# Tuning a minibinder against a DUF5666 protein

The surface this binder covers runs from a greasy helical stretch near the target's N-terminus to a patch of strands and loops dotted with lysines, small polar side chains and a tyrosine. The target is a DUF5666 domain-containing protein from Flavobacteriaceae, possibly just one domain of it, and the binder is a three-helix protein of 66 residues.

Target: MRFYLLIPLVILVISSPLKQKLLNSRIESNPNKIIPAIIYNISITKNSDTCSFEFELNGNMTKSIKSPKTSLNNLKIGDTILIKVADNCKYMNKIHDLFPSQPGIQQ

Starting binder: SNMSPKEALRLMNIAISIMRDAKADGASEDEMIDLALDAFDIIDQAPEKSRARLAKMLEDAIEELQ

The two are predicted to dock like this:
């Protein structure tokens, strides 16, 4: 039975900005935390950048792939990023900070 | 799109591998939808000539994992 996944998926793909807003709202409306994730794959193209990362939540390693709107040109495999993840839904996550080692720190 | 067909296939295989691992780990239907949406972002970035193949790969993965 494929229709239960295809119908919601088609609606969300058609409304890509709506998809991001809904994911954001779902994460923020649940208990959540900011945790480190390690980059294991980067794909940089002229018009889009994609990264894959892994993280540990509650003792379990989890992987994710995201296509953020931010340039990944200064990101490398092995770099640590910060993600926000729902406490009870490890696959409900988003990139929080791509460059946590380079914050705007005042002296 | 500037992404090559080979790169799009590589990324789709990564996304599908994540979906398979999640299903084996007991991911809920809502979690699987979220992962499939991440895979759809790859189709949106891919060259037009690759999109039908990528959509077929994702559809087959969803059917396999339901």
């Amino acid at each position: 039975m494929r229709f239960y996944l295809l119908i919601p998926l088609v609606i969300l793909v058609i409304s890509s900005p709506l998809k991001q807003k809904l994911l954001n709202s779902r994460i923020e409306s649940n208990p959540n935390k900011i945790i480190p994730a390690i980059i294991y794959n980067i794909s940089i193209t002229k018009n889009s950048d994609t990264c894959s990362f892994e993280f540990e939540l509650n003792g379990n390693m989890t992987k994710s792939i995201k296509s953020p709107k931010t340039s990944l040109n200064n990101l490398k495999i092995g770099d640590t990023i910060l993600i926000k993840v729902a406490d009870n839904c490890k696959y409900m996550n988003k990139i929080h900070d791509l460059f946590p080692s380079q914050p705007g720190i005042q002296q | 799109s500037n992404m090559s067909p080979k790169e799009a296939l590589r990324l789709m295989n990564i996304a599908i591998s994540i979906m398979r691992d999640a299903k084996a780990d007991g991911a809920s239907e809502d979690e699987m939808i979220d992962l499939a949406l991440d895979a759809f972002d790859i189709i949106d970035q891919a060259p037009e000539k690759s999109r039908a193949r990528l959509a077929k790969m994702l559809e087959d993965a969803i059917e396999e994992l339901q």

Every structure and outcome here comes from computation, with nothing measured at the bench. Mutations are always in the binder, and each variant is built on and compared with the template, the best design so far.

## 1. What happens with tyrosine in place of both Ile33 and Asp38?

Both sit in helix 2. Ile33 only grazes the target's Leu9, while Asp38 rests against the target's Lys66 and forms a salt bridge with it.

Result: The variant is far inferior by the score, and no reliable pose emerges. Losing the charge pair or adding two bulky rings could be responsible, but the effects cannot be separated.

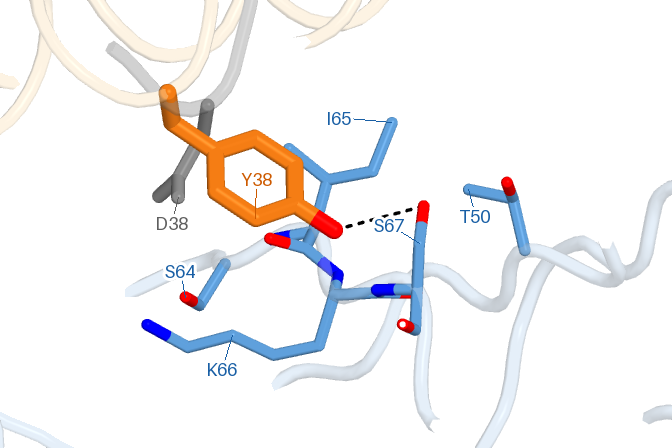
Tyrosine in place of Asp38 near the target's Ile65 and Lys66, with the old side chain gray, the new one orange and target residues blue. These views use one predicted model apiece and draw its polar contacts as dashes; some don't hold up in repeat predictions, and the text doesn't count them.

## 2. How does threonine do in place of Ile33?

This time Ile33, with its faint contact to the target's Leu9, changes alone.

Result: The modelled interface improves, and this variant becomes the template. Thr33 just brushes the target's Phe3 and Leu6. A smaller, more polar residue may suit this spot, though such light contacts do not explain the gain.

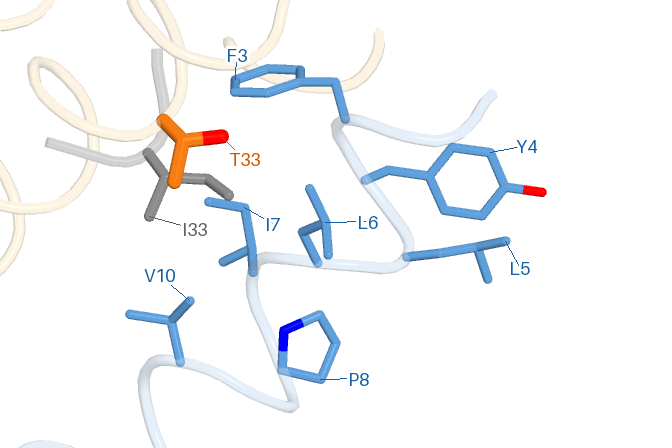
Threonine in place of Ile33, with the target's Phe3 and Leu6.

## 3. What does glutamine do in place of Asp34?

Asp34, in helix 2, forms a salt bridge with the target's Arg26.

Result: The calculation strongly favors the mutation, which is carried forward. Gln34 lies against the target's Leu23 and Met92, and the binder's Glu31 gains a hydrogen bond to the backbone of the target's Lys90. A longer, neutral side chain probably fits beside these nonpolar residues better than a short, charged one, even at the price of a salt bridge.

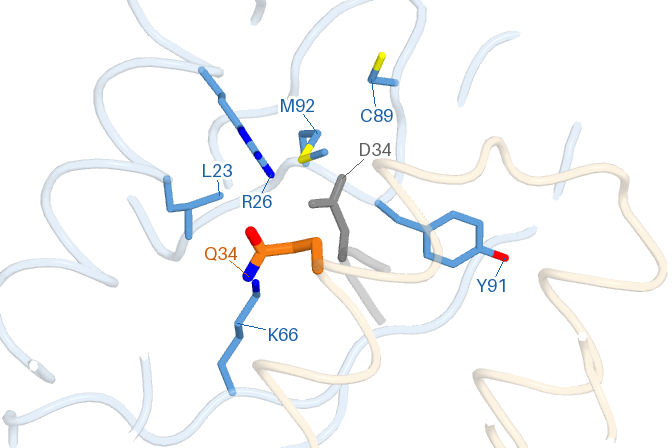
Glutamine in place of Asp34, among the target's Leu23, Arg26 and Met92.

## 4. What about aspartate in place of Gln34, with alanine in place of Gln45?

Gln34 has its contacts with the target's Leu23 and Met92. Gln45, further along helix 2, hydrogen-bonds to the target's Ser48, Thr50 and Ser67.

Result: The pair is predicted to be harmful. Asp34 regains the bridge to the target's Arg26, Glu31 loses its backbone hydrogen bond, and Ala45 hardly reaches the target's Ser48. Variant 3 suggests that the reversal at 34 contributes, so the cost of removing Gln45 remains unknown.

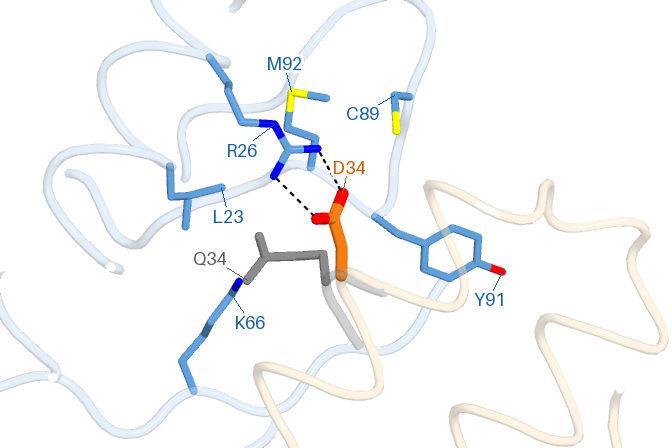
Aspartate in place of Gln34, with the target's Leu23, Arg26 and Met92.

## 5. How does lysine fare in place of Gln66?

Gln66, the binder's C-terminal residue, leans on the target's Leu5.

Result: The score is essentially unchanged, so the template keeps glutamine. Lys66 of the binder finds no lasting partner, suggesting that this chain end contributes little.

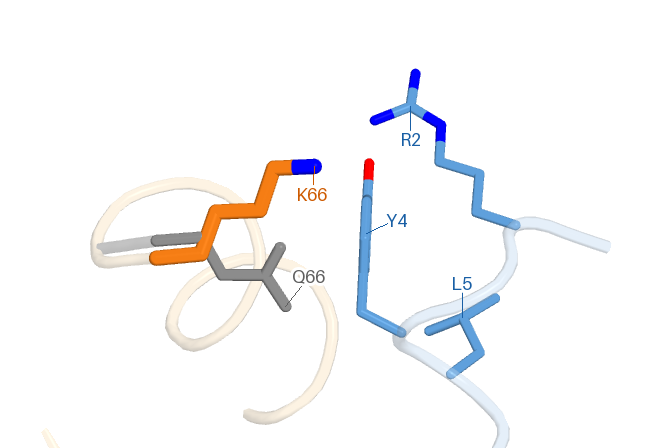
Lysine in place of Gln66, near the target's Arg2, Tyr4 and Leu5.

## 6. What follows from tyrosine in place of Arg10?

Arg10, in helix 1, hydrogen-bonds to Asn41 on a target strand.

Result: This variant is inferior by the score. Tyr10 makes only glancing contact with that asparagine. The stiff ring probably cannot place a hydrogen-bonding group where the flexible arginine does.

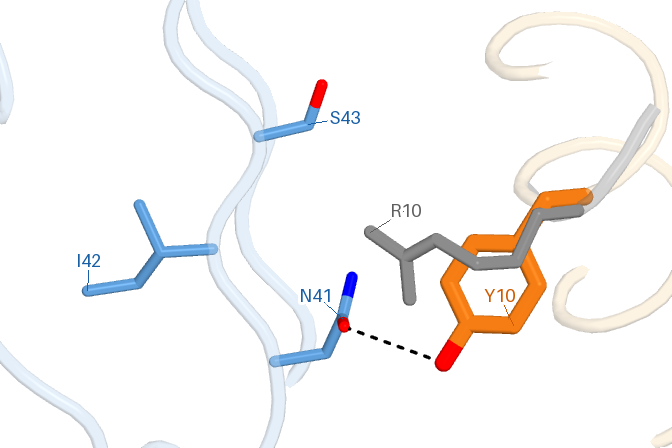
Tyrosine in place of Arg10, beside the target's Asn41, Ile42 and Ser43.

## 7. What does phenylalanine do in place of Leu35?

Leu35, in helix 2, sits against Tyr91 in a target loop.

Result: The modelled interface deteriorates sharply, leaving no trustworthy pose. Phenylalanine is hydrophobic too, so its broad, flat shape may be the difficulty, but there are no dependable contacts to check.

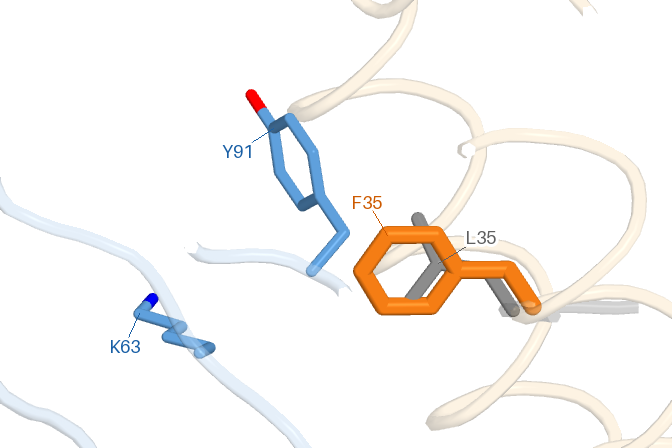
Phenylalanine in place of Leu35, with the target's Lys63 and Tyr91.

## 8. How about aspartate in place of Glu63?

Glu63, in helix 3, makes a salt bridge with the target's Arg2.

Result: The mutation is predicted to be harmless but no help, and is not kept. Asp63, one carbon shorter, holds no steady contact. That the bridge can go so cheaply suggests it carries little weight.

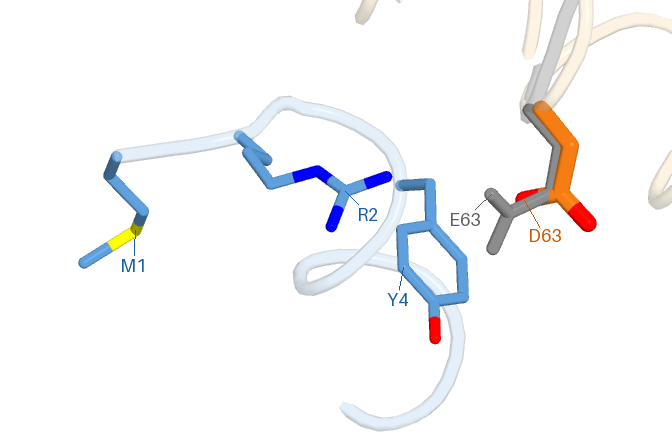
Aspartate in place of Glu63, near the target's Met1, Arg2 and Tyr4.

## 9. What happens with tyrosine in place of Leu35?

The template still has leucine here, against the target's Tyr91.

Result: The calculation disfavors it. Tyr35 touches the target's Lys63, Ser64 and Tyr91, and hydrogen-bonds to Asn93 and the Lys63 backbone. The binder's Ala15 and Asp25 also gain contacts, but Glu31 loses its bond to the target's Lys90 backbone. The hydroxyl may offset some of the cost of a ring, yet both aromatics trail leucine. More contacts need not mean a better fit.

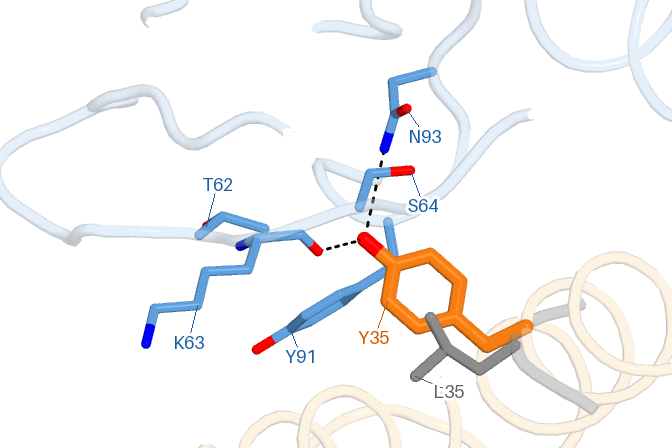
Tyrosine in place of Leu35, among the target's Lys63, Ser64, Tyr91 and Asn93.

## 10. What comes of threonine in place of Ser1?

Ser1, at the binder's N-terminus, skims the target's Asn47.

Result: The calculation is indifferent, and serine stays. Thr1 forms a backbone-to-backbone hydrogen bond with the target's Lys46, an interaction that needs no particular side chain.

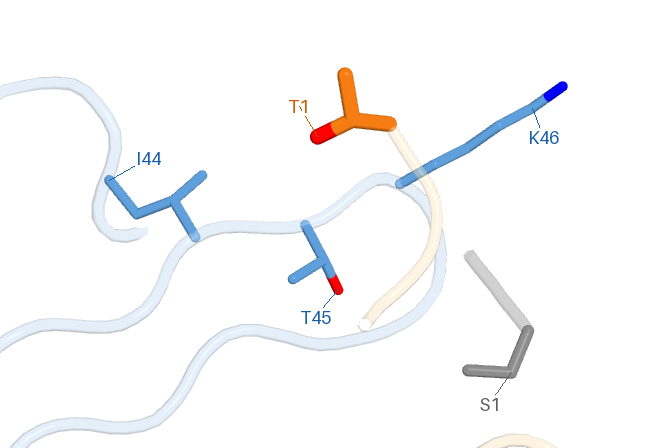
Threonine in place of Ser1 near the target's Thr45 and Lys46, with the old binder laid onto the new pose.

## 11. How does methionine do in place of Ala22?

Ala22, in helix 1, presses its methyl group against the target's Tyr91.

Result: Methionine is predicted to be very harmful. Met22 still touches that tyrosine, and the binder's Asp25 and Glu31 pick up contacts, but Leu35 loses its hold on the ring. The longer side chain plausibly disturbs how Tyr91 sits between the two binder helices.

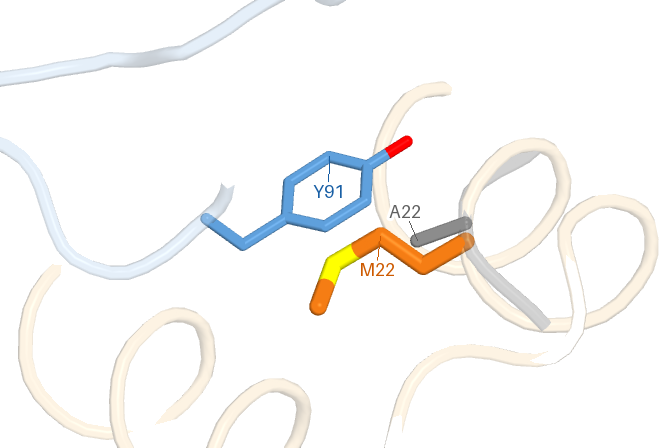
Methionine in place of Ala22, beside the target's Tyr91.

## 12. And leucine in place of Ala22?

The same methyl contact with the target's Tyr91 is exchanged for a branched hydrophobic side chain.

Result: By the score, the variant is much inferior, and the model cannot settle on a pose. Crowding is a reasonable guess, as with methionine.

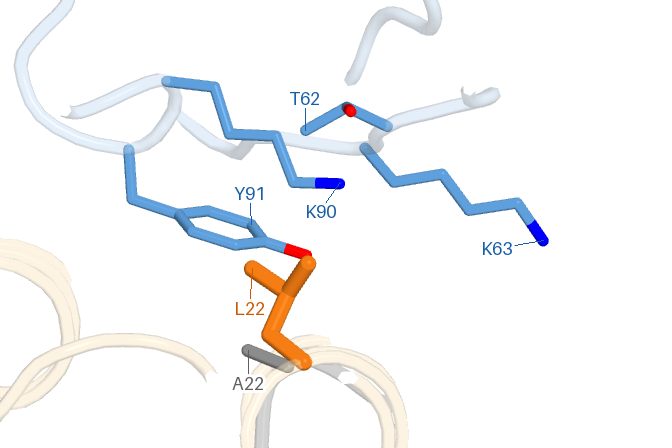
Leucine in place of Ala22 near the target's Lys90 and Tyr91, with the variant laid onto the earlier design's pose.

## 13. What does asparagine do in place of Asp38?

Asp38 pairs with the target's Lys66. Asparagine has nearly the same shape without the charge.

Result: The modelled interface deteriorates. Asn38 stays against the lysine and hydrogen-bonds to the backbone of the target's Ile65, but the salt bridge is gone. The negative charge appears to matter.

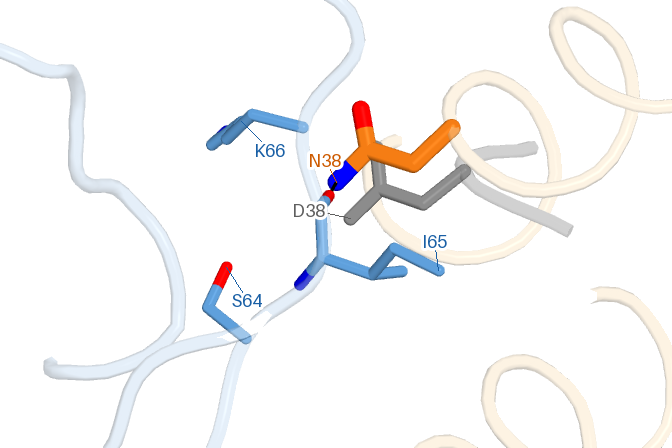
Asparagine in place of Asp38, with the target's Ser64, Ile65 and Lys66.

## 14. What about serine in place of Asp38?

Here the partner of the target's Lys66 becomes both neutral and shorter.

Result: Serine is strongly disfavored by the calculation. Ser38 touches the target's Ile65 and bonds to its backbone, but no longer reaches Lys66. The binder's Gln34 also loses the target's Leu23, and its Asp41 loses a salt bridge to the target's Lys19. Alongside asparagine, this suggests that both charge and reach count.

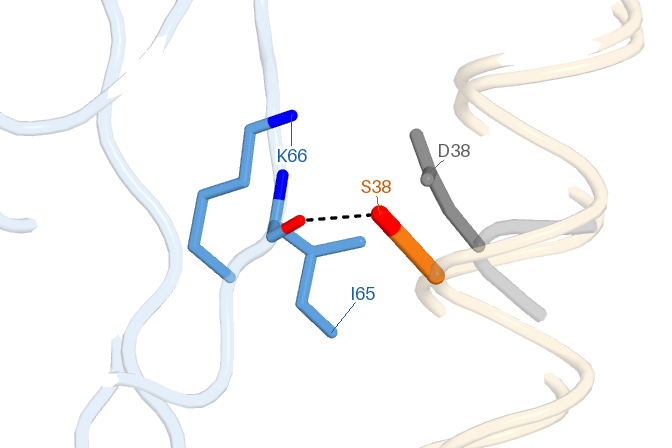
Serine in place of Asp38, beside the target's Ile65 and Lys66.

## 15. How does serine fare in place of Ala22?

This mutation adds just a hydroxyl to the methyl that meets the target's Tyr91.

Result: The predicted harm is large, with no convincing pose. Bulk alone is therefore unlikely to explain all three outcomes at 22. The site seems to need something both small and nonpolar, and alanine's preference for helices may also help.

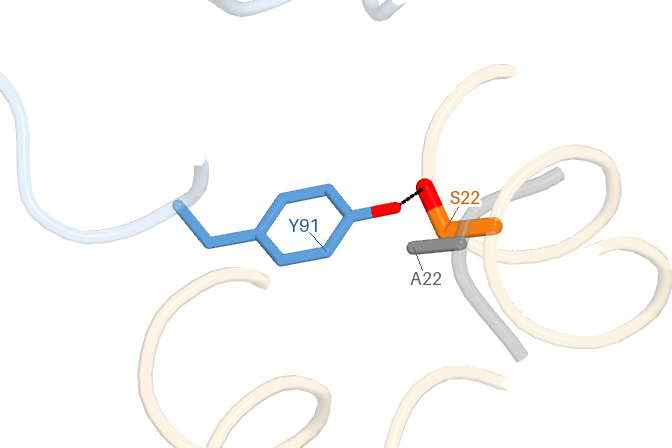
Serine in place of Ala22, with the target's Tyr91.

## 16. What follows from glutamine in place of Glu29?

Glu29, early in helix 2, lightly brushes the target's Tyr4.

Result: The modelled interface holds about steady, and the template is unchanged. Gln29 keeps the same faint contact, while the binder's Asn2 gains one with the target's Thr45. Charge seems unimportant here.

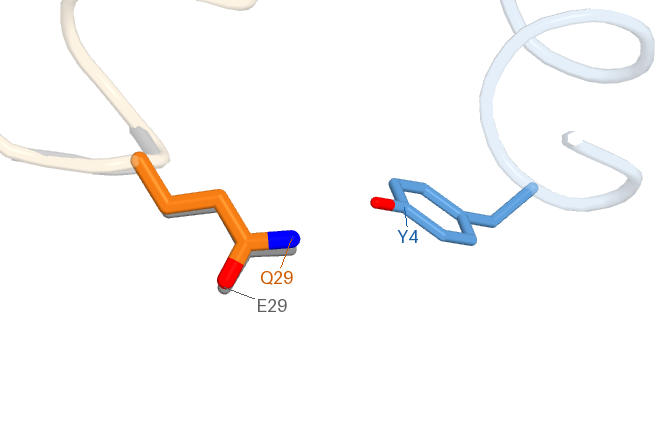
Glutamine in place of Glu29, near the target's Tyr4.

## 17. What happens with arginine in place of Ala36 and isoleucine in place of Phe40?

Both are in helix 2. Ala36 has no consistent target contact, while Phe40 lies on Leu9 and Val13 of the target's greasy helix.

Result: The variant is superior by the score and becomes the template. Arg36 reaches the target's Leu12, and Ile40 meets Leu9, Leu12 and Val13. Elsewhere, the binder's Ile14 shifts from the target's Asn41 to Ile65, and Ile18 and Asp25 engage the target's Tyr91. The binder's Gln34 loses the target's Met92, and Asp41 loses its bridge to the target's Lys19.

Arginine's long carbon stem and isoleucine's branches may cover the helix better, but neither mutation can be credited alone.

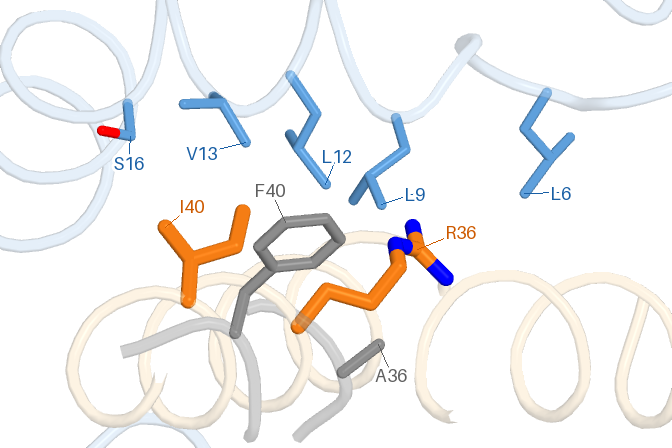
Isoleucine in place of Phe40 and arginine in place of Ala36, facing the target's Leu9, Leu12 and Val13.

## The best design

Variant 17 is the overall best, carrying Thr33, Gln34, Arg36 and Ile40. It is far superior to the start by the score, and its interface is predicted with confidence, though whether it really binds is unknown.

Final binder: SNMSPKEALRLMNIAISIMRDAKADGASEDEMTQLRLDAIDIIDQAPEKSRARLAKMLEDAIEELQ

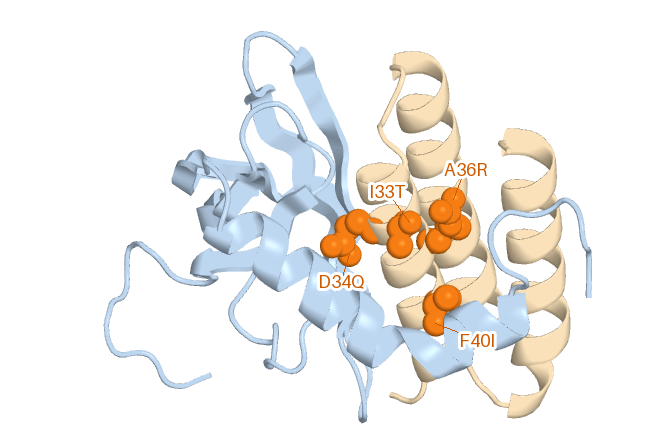
The whole final complex, with the target pale blue, the binder pale orange and side chains that differ from the start as orange spheres.

## What this target wants

The predictions favor a close, nonpolar fit around the target's Tyr91, with alanine at binder position 22 and leucine at 35. They also favor aspartate at 38 for the target's Lys66, and arginine over tyrosine at 10 for its Asn41.

Along the target's helical stretch, the calculation prefers neutral, polar Thr33 and Gln34, both ending up against the target's Leu23, with Gln34 also bonding to its Gln20. Arg36 and Ile40 are favored as a pair over the target's Leu9, Leu12 and Val13. The binder's Leu11, Ile14, Ile18 and Leu37 add hydrophobic packing and Gln45 adds hydrogen bonds, though none is tested alone.

The changes tried at binder positions 1, 29, 63 and 66 make little predicted difference. What the predictions warn against is a larger or polar residue at 22, an aromatic ring at 35, a return to aspartate at 34, and losing the negative charge at 38.